Maturing a nanobody against the RNA-binding protein KhpA

The target is the bacterial RNA-binding protein KhpA, and its sequence here may be one domain of the full protein: MKELLHYIVEFLVDSPKEIQITEVKGEGTLILELAVKPDDIGKVIGREGQTVRAIRTILNAASGNTGKRVVLEILE

The starting nanobody, numbered straight through from its first residue like the target, is: QVQLVESGGGLVQAGGSLRLSCAASGFTGSILDIHWYRQAPGKEREWVAAIFIISGAKHYADSVKGRFTISRDNAKNTVYLQMNSLKPEDTAVYYCNVDEQTDSGELFGYWGQGTQVTVSA

Computed backbone of the complex, before any changes:
């Protein structure tokens, strides 16, 4: 999951070396905590929130064989 | 049924302040993040601010950073946008937008009807 998110975000941001991703495991849930350079936040969110929703959709589809819900958080 | 109701818009002189509210109800899943967008006449809708519910992280567009503050009532699904030092270029319809996720991982986005903010010179 972490590698998939990193790969997608690399193409969205201007500063890919500033990408940091942490996995937090919970019961039935995997939380991915994403940090990017502040100037890149809008690129991850996208116009009308389309990009972040698409990322979440892909992550949850890719997790289907684990039965876990994937939650994406964008840290300060 | 999901409802997002923005309020608090109005007419204000430059340098003034307004506080917008977005009241969210009718969700059966988890609210992940709440955003404010705005659209000025003849322009594309632009992102203004976000709050991520689990972490509490807050993000702002460069054009509003230091002037606008997003906040949330922890007891309610209500989000506020405190707008200070308003400028005529802040004139727009302001929309809230909510991302919801179900327990199965399905994702839904919702928009409110908007509230007009007009800042006179």
């Amino acid at each position: 999951m972490k590698e998939l998110l990193h790969y997608i975000v690399e193409f969205l941001v201007d500063s890919p070396k500033e990408i940091q991703i942490t996995e937090v495991k919970g019961e039935g849930t995997l939380i991915l905590e994403l940090a990017v350079k502040p100037d890149d936040i809008g690129k991850v969110i996208g116009r009308e929130g389309q990009t972040v929703r698409a990322i979440r959709t892909i992550l949850n589809a890719a997790s289907g064989n684990t039965g876990k819900r994937v939650v994406l958080e964008i840290l300060e | 049924q999901v409802q997002l109701v923005e309020s608090g818009g109005g007419l204000v002189q430059a340098g003034g302040s307004l506080r917008l509210s977005c009241a969210a109800s009718g969700f059966t899943g988890s609210i992940l993040d709440i955003h404010w967008y705005r659209q000025a006449p003849g322009k594309e809708r632009e992102w203004v601010a976000a709050i991520f519910i689990i972490s509490g992280a807050k993000h702002y567009a460069d054009s509003v950073k230091g002037r606008f503050t997003i906040s949330r009532d922890n007891a309610k699904n209500t989000v506020y946008l405190q707008m200070n030092s308003l400028k005529p270029e802040d004139t727009a319809v302001y929309y809230c937008n909510v991302d919801e996720q179900t327990d199965s991982g399905e994702l839904f986005g919702y928009w409110g009807q908007g509230t007009q903010v007009t800042v006179s010179a």

Every structure described here, and every effect on binding, was computed by a structure prediction model; nothing was measured in a laboratory.

The first mutant carried H59→F, in the second binding loop (CDR2) of the starting design. Its predicted binding was essentially unchanged, so the starting design stayed the working design. H59 lay against the target's I41, I74 and E76, and its side chain hydrogen-bonded to the backbone of I74. F59 kept all three neighbors but could not keep that bond. Its greater hydrophobicity may have made up for the loss.

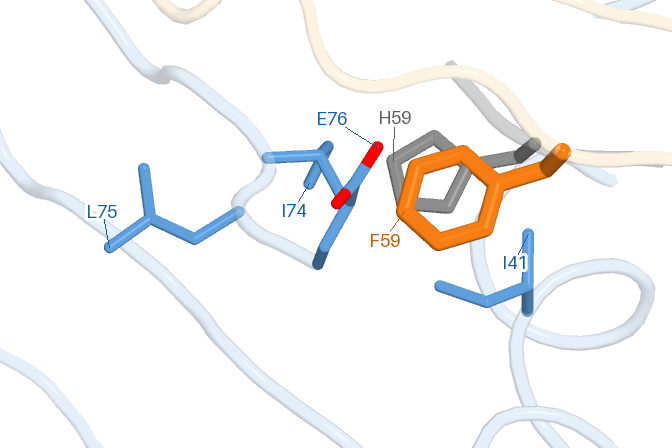
H59→F on the nanobody, with the old side chain in gray, the new one in orange and the target's I41, I74, L75 and E76 in blue. In every panel, a dashed line is a polar contact in that particular model; the discussion ignores those that don't recur across predictions.

The next mutant combined two CDR2 swaps, F52→K and G56→K. Predicted binding was greatly reduced, and the working design was kept. F52 had rested on the target's E73 and I74, while G56 had no steady contact. The model could not place the mutant with confidence, so its new contacts cannot be read. Lysine's charge could in principle suit E73, but it is a poor replacement for an aromatic ring against I74, which may have mattered more. The pair leaves each swap's share open.

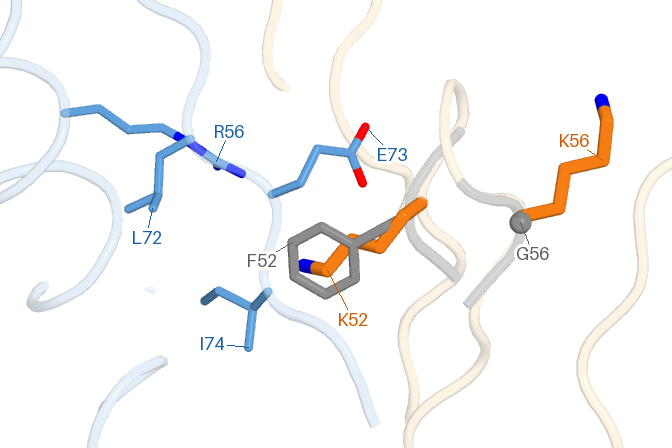
F52→K and G56→K, shown with the target's R56, L72, E73 and I74.

L107→Q changed a residue in the third binding loop (CDR3). This mutant is expected to be a stronger binder, and it became the working design. L107 had packed against R56 and T57 on a target helix; Q107 touched both and reached R53 as well. A polar side chain probably sits more comfortably than an oily one beside two arginines and a threonine. Nearby, the binder's Q101 exchanged a hydrogen bond with N60 for one with R69.

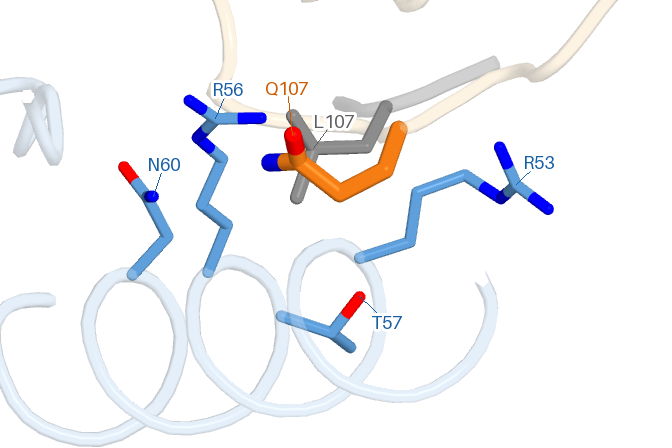
L107→Q, shown with the target's R53, R56, T57 and N60.

In CDR2, S55→E was tried on the new working design. Predicted binding was reduced, and the swap was dropped. S55 had hydrogen-bonded to E73 through both its backbone and its side chain. E55 kept the backbone bond and packed on E73 and L75, but its side chain no longer bonded to E73, and it came close to the target's E33. Placing a negative charge among acidic residues is the likely cost.

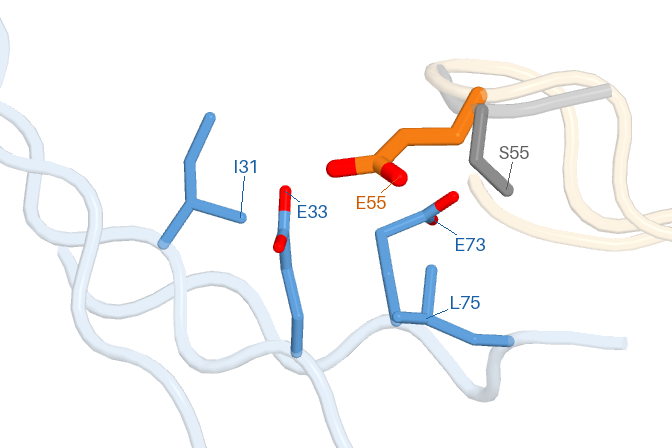
S55→E, shown with the target's I31, E33, E73 and L75.

Another mutant paired L32→G in the first binding loop (CDR1) with T102→L in CDR3. It is expected to be a much weaker binder, so the working design did not change. L32 had packed on the target's R56, and T102 had only grazed R69. No reliable placement was predicted for the mutant. Glycine has no side chain to cover R56, which may have contributed, but the two swaps were not tested apart.

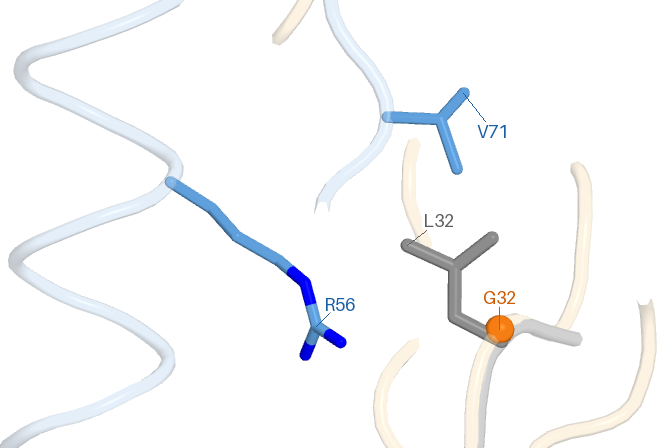
L32→G, shown with the target's R56 and V71.

A57→W in CDR2 was joined with D103→R in CDR3. Predicted binding dropped sharply, and neither swap was kept. On paper the contacts hardly moved: residue 57 packed on L75 and E76 before and after, and residue 103 stayed at the edge of R69. They therefore do not explain the size of the drop. One possible factor is that D103 carried a charge opposite to that of R69, whereas R103 carries the same one.

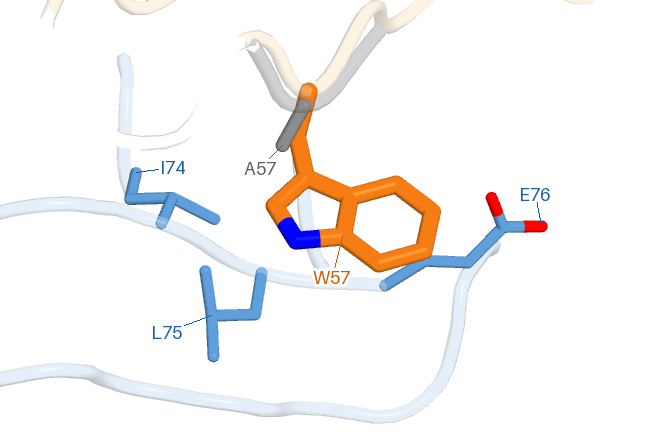
A57→W, shown with the target's I74, L75 and E76.

The following mutant held I54→F in CDR2 and G105→L in CDR3. Predicted binding was again much reduced, leaving the working design in place. I54 had packed on the target's V71 and E73. F54 did too, and its backbone added a hydrogen bond to E73. L105 packed on N60 and R69, which G105 had merely brushed. The one listed loss was contact between the binder's W47 and the target's G42. These contacts give no clear reason for so poor a result.

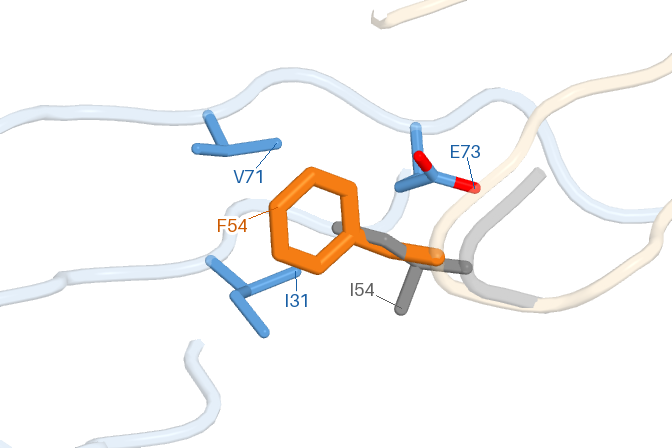
I54→F, shown with the target's I31, V71 and E73.

I54→L in CDR2 was then combined with Q101→D in CDR3. The mutant is expected to be a far weaker binder and was set aside. L54 still met E73 but lost V71. Q101 had hydrogen-bonded to R69 and, through its side chain, to the backbone of V70; D101 formed a salt bridge with R69 but lost the V70 bond. The new salt bridge evidently did not rescue the mutant, though which swap did the harm is unknown.

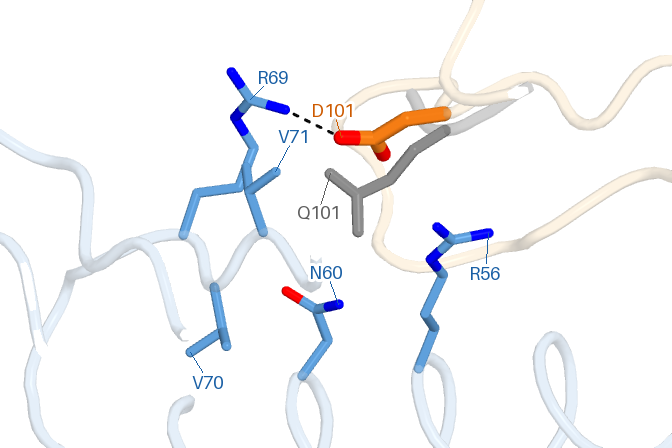
Q101→D, shown with the target's R56, N60, R69, V70 and V71.

F108→Y added a hydroxyl group to a CDR3 side chain. Predicted binding stayed level, and the working design was retained. Both F108 and Y108 lay at the fringe of the target's R53, with no firm contact, so a small change there had little to act on.

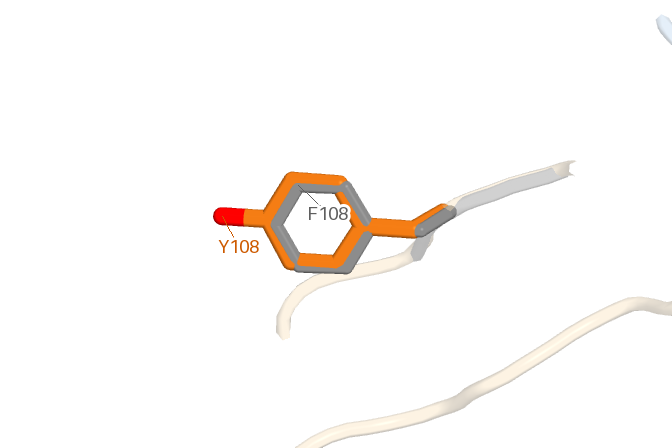
F108→Y, at a position with no target residue close enough to be drawn.

N97→P altered the start of CDR3. Predicted binding was reduced, and N97 was kept. N97 had lightly touched the target's E48 and R53, and P97 had no steady contact. Elsewhere, L32 gained V71 and the backbone of I54 gained a hydrogen bond to E73, while Q107 lost T57. Losing a polar side chain near two charged residues may have hurt, but the original contact was slight.

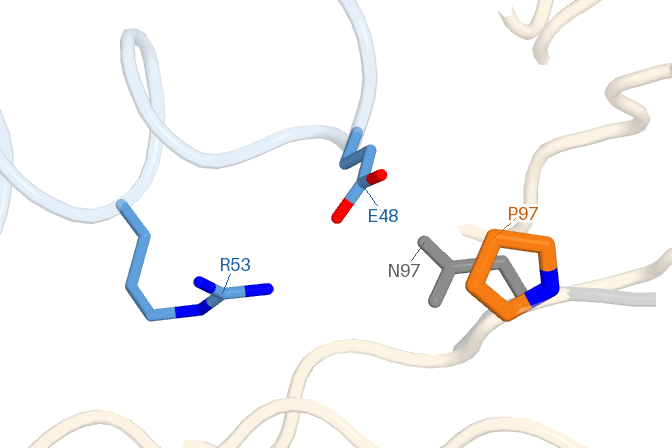
N97→P, shown with the target's E48 and R53.

Q107→I returned an oily side chain to position 107. This mutant is expected to be a weaker binder, so Q107 stayed. I107 still packed on R53 and R56 but let go of T57. At a distance, H59 lost its packing on I74 and Q101 its hydrogen bond to R69. The result is consistent with a preference for a polar side chain beside the arginines.

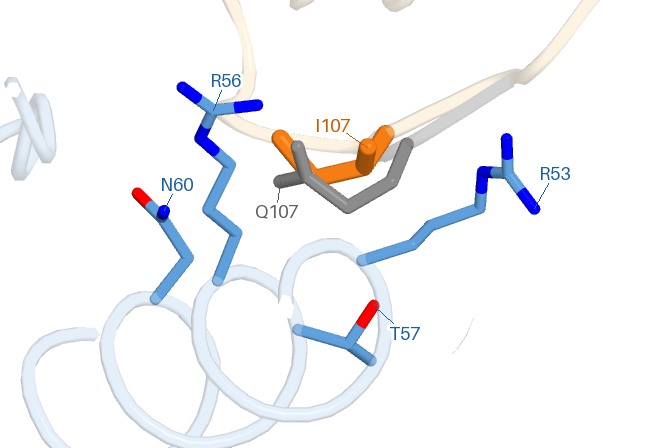
Q107→I, shown with the target's R53, R56, T57 and N60.

L32→R put a positive charge in CDR1. Predicted binding was reduced, and the swap was not carried forward. L32 had packed on R56; R32 instead packed on V71 and came near the target's R69. The binder's D103 picked up a salt bridge with R69, while Q101 lost its hydrogen bond there. Repulsion between R32 and R69 is a reasonable suspect.

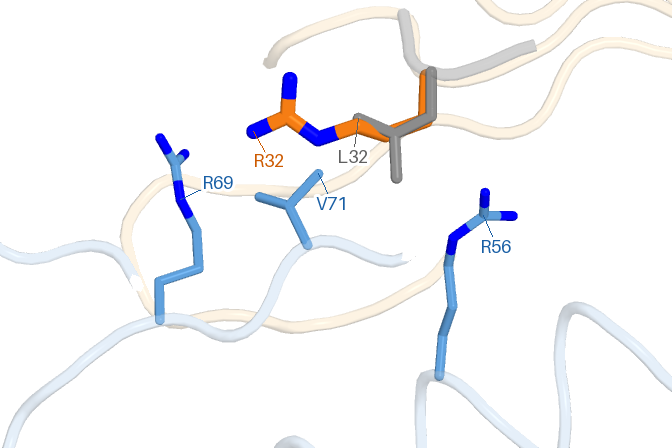
L32→R, shown with the target's R56, R69 and V71.

F52→L and S55→D were made together in CDR2. Predicted binding fell steeply, and the working design stood. F52 had covered E73 and I74, and S55 had bonded to E73. The mutant had no dependable predicted placement. Leucine is oily but lacks an aromatic ring, and aspartate brings a negative charge toward E73; either could have contributed.

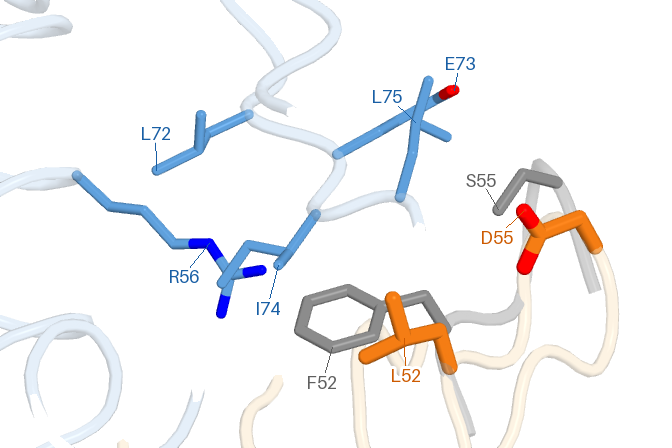
F52→L and S55→D, shown with the target's R56, L72, E73, I74 and L75.

F52→D tested position 52 alone. The mutant is expected to be a much weaker binder, and F52 remained. Once more the model gave no trustworthy placement, so here a single swap was enough to upset the predicted complex. An acidic side chain offers I74 little and would tend to repel E73.

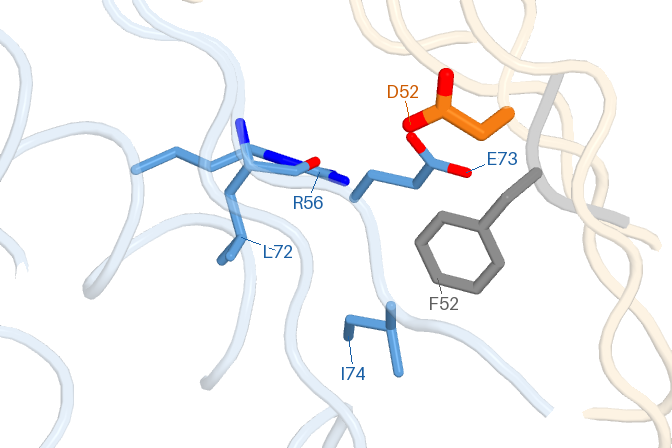
F52→D, shown with the target's R56, L72, E73 and I74.

I54→Y enlarged a CDR2 side chain. Predicted binding was reduced, and I54 was retained. Y54 kept E73, exchanged V71 for the target's I31, and gained a backbone hydrogen bond to E73. The extra bond did not pay off; a bulkier, more polar side chain may simply suit this spot less well than isoleucine.

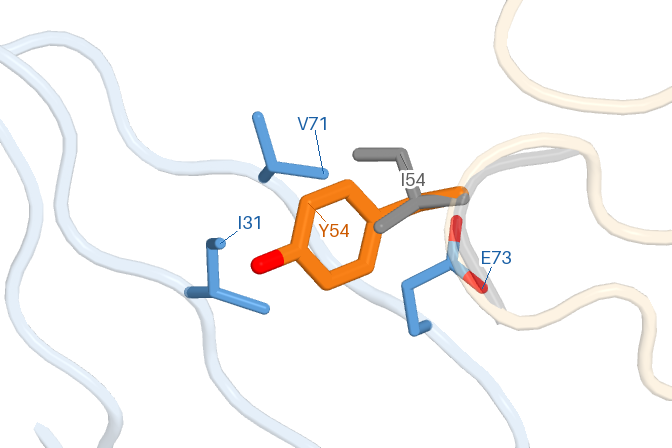
I54→Y, shown with the target's I31, V71 and E73.

F52→N placed a neutral, polar side chain at position 52. Predicted binding was greatly reduced, and the working design was unchanged. The pose was again uncertain. Since asparagine carries no charge, repulsion from E73 cannot be the whole story at this position; the loss of the large aromatic surface is the likelier common thread.

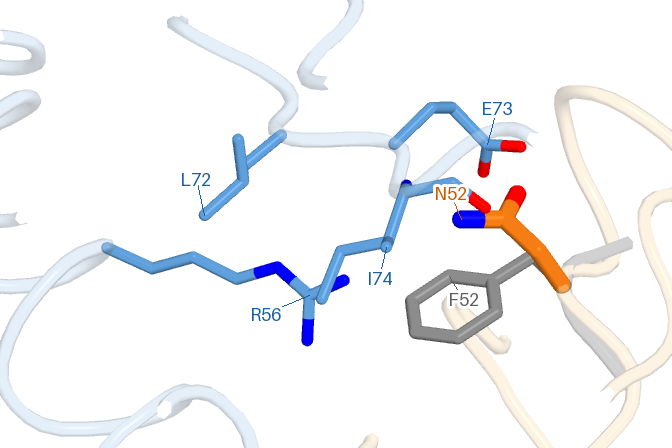
F52→N, laid onto the earlier design's pose, with the target's R56, L72, E73 and I74.

G109→A added a single methyl group late in CDR3. Predicted binding was improved, and the mutant became the working design. G109 had only skimmed the target's R53, whereas A109 packed against it. Q107 gave up its own contact with R53 but kept its place on R56. The small added surface over R53 probably helped.

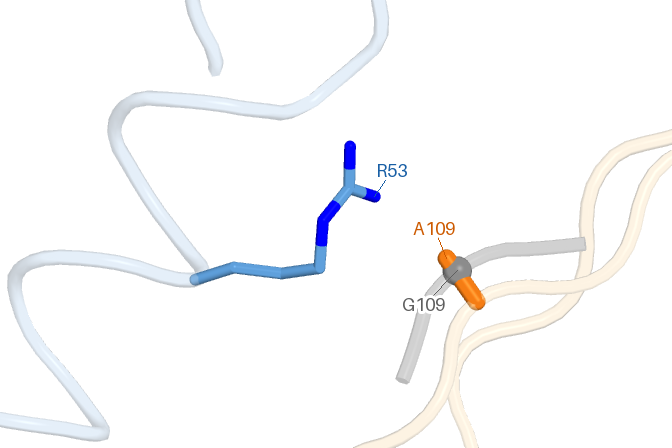
G109→A, shown with the target's R53.

Q107→L restored the starting residue at position 107, now alongside A109. The mutant is expected to be a weaker binder, so Q107 stayed. L107 packed on R56 and even gained T57, so contact count alone is a poor guide here. Elsewhere, A57 lost E76, the backbone of K58 lost its hydrogen bond to E76, and Q101 lost R69. As before, an oily side chain seems less suited to this arginine-rich patch.

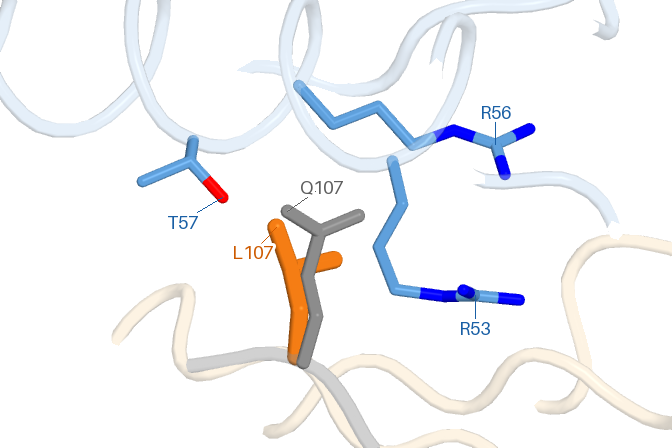
Q107→L, shown with the target's R53, R56 and T57.

D99→N and F108→Y were combined in CDR3. Predicted binding was improved, and both swaps entered the working design. D99 had formed salt bridges with R53 and R56; N99 kept only R53, through packing and a hydrogen bond. Y108 just grazed R53, and Q101 lost its bond to R69. The contacts do not explain why giving up salt bridges should help. F108→Y had made no difference by itself in an earlier working design, which hints at D99→N, but that swap was never tested alone.

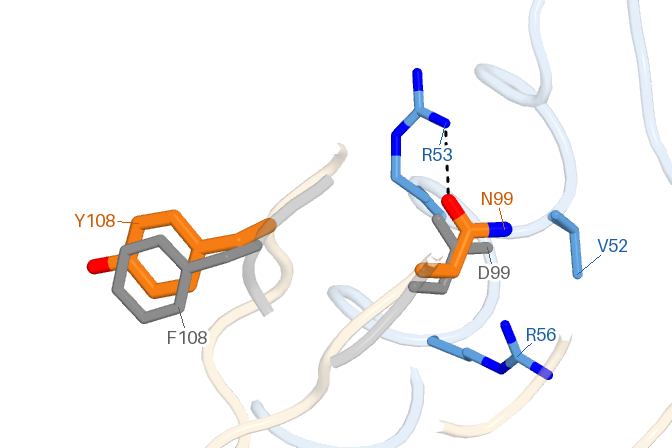
D99→N and F108→Y, shown with the target's V52, R53 and R56.

That mutant was the best of the series. It carries L107→Q, G109→A, D99→N and F108→Y, and is expected to be a far stronger binder than the starting design: QVQLVESGGGLVQAGGSLRLSCAASGFTGSILDIHWYRQAPGKEREWVAAIFIISGAKHYADSVKGRFTISRDNAKNTVYLQMNSLKPEDTAVYYCNVNEQTDSGEQYAYWGQGTQVTVSA

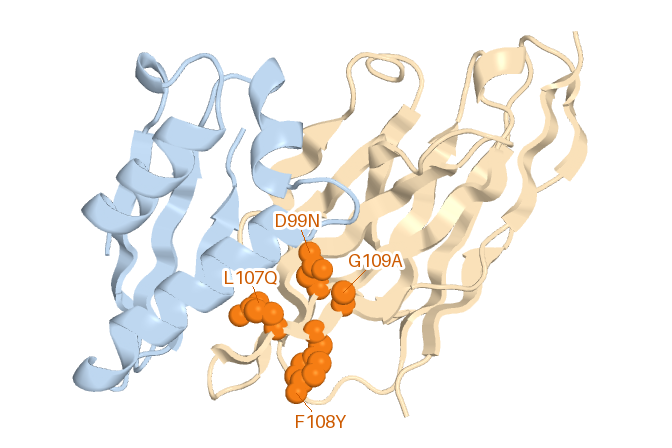
The whole final complex, with the target in pale blue, the nanobody in pale orange and the four changed side chains as orange spheres.

What does this target want from a binder? The predictions favor a large aromatic side chain at position 52, over E73 and I74: lysine, aspartate and asparagine all fared far worse, as did leucine, though lysine and leucine came with second swaps. Beside it, they favor isoleucine at 54. Tyrosine was worse alone, while phenylalanine and leucine failed only in pairs. At 55, small, neutral serine suits E73; glutamate was worse, and aspartate was tried only alongside F52→L. Position 59 is more forgiving, accepting histidine or phenylalanine.

Facing the helix that carries R53, R56 and T57, the predictions favor polar glutamine at 107 over leucine or isoleucine, and alanine over glycine at 109. Asparagine at 99 looks promising, with the doubt that it arrived together with Y108. At 32, leucine over R56 was preferred to arginine, which came near R69; glycine there was tested only in a pair. At 97, asparagine was preferred to proline.

The broad advice is to avoid adding acidic groups near E33 and E73 or positive ones near R69, and to leave F52 in place. A new salt bridge or hydrogen bond is no guarantee: several mutants gained one and still ranked lower. The framework contacts, including W47 on I41, G42 and I45, and E44 with R47, were never varied, so their importance remains untested.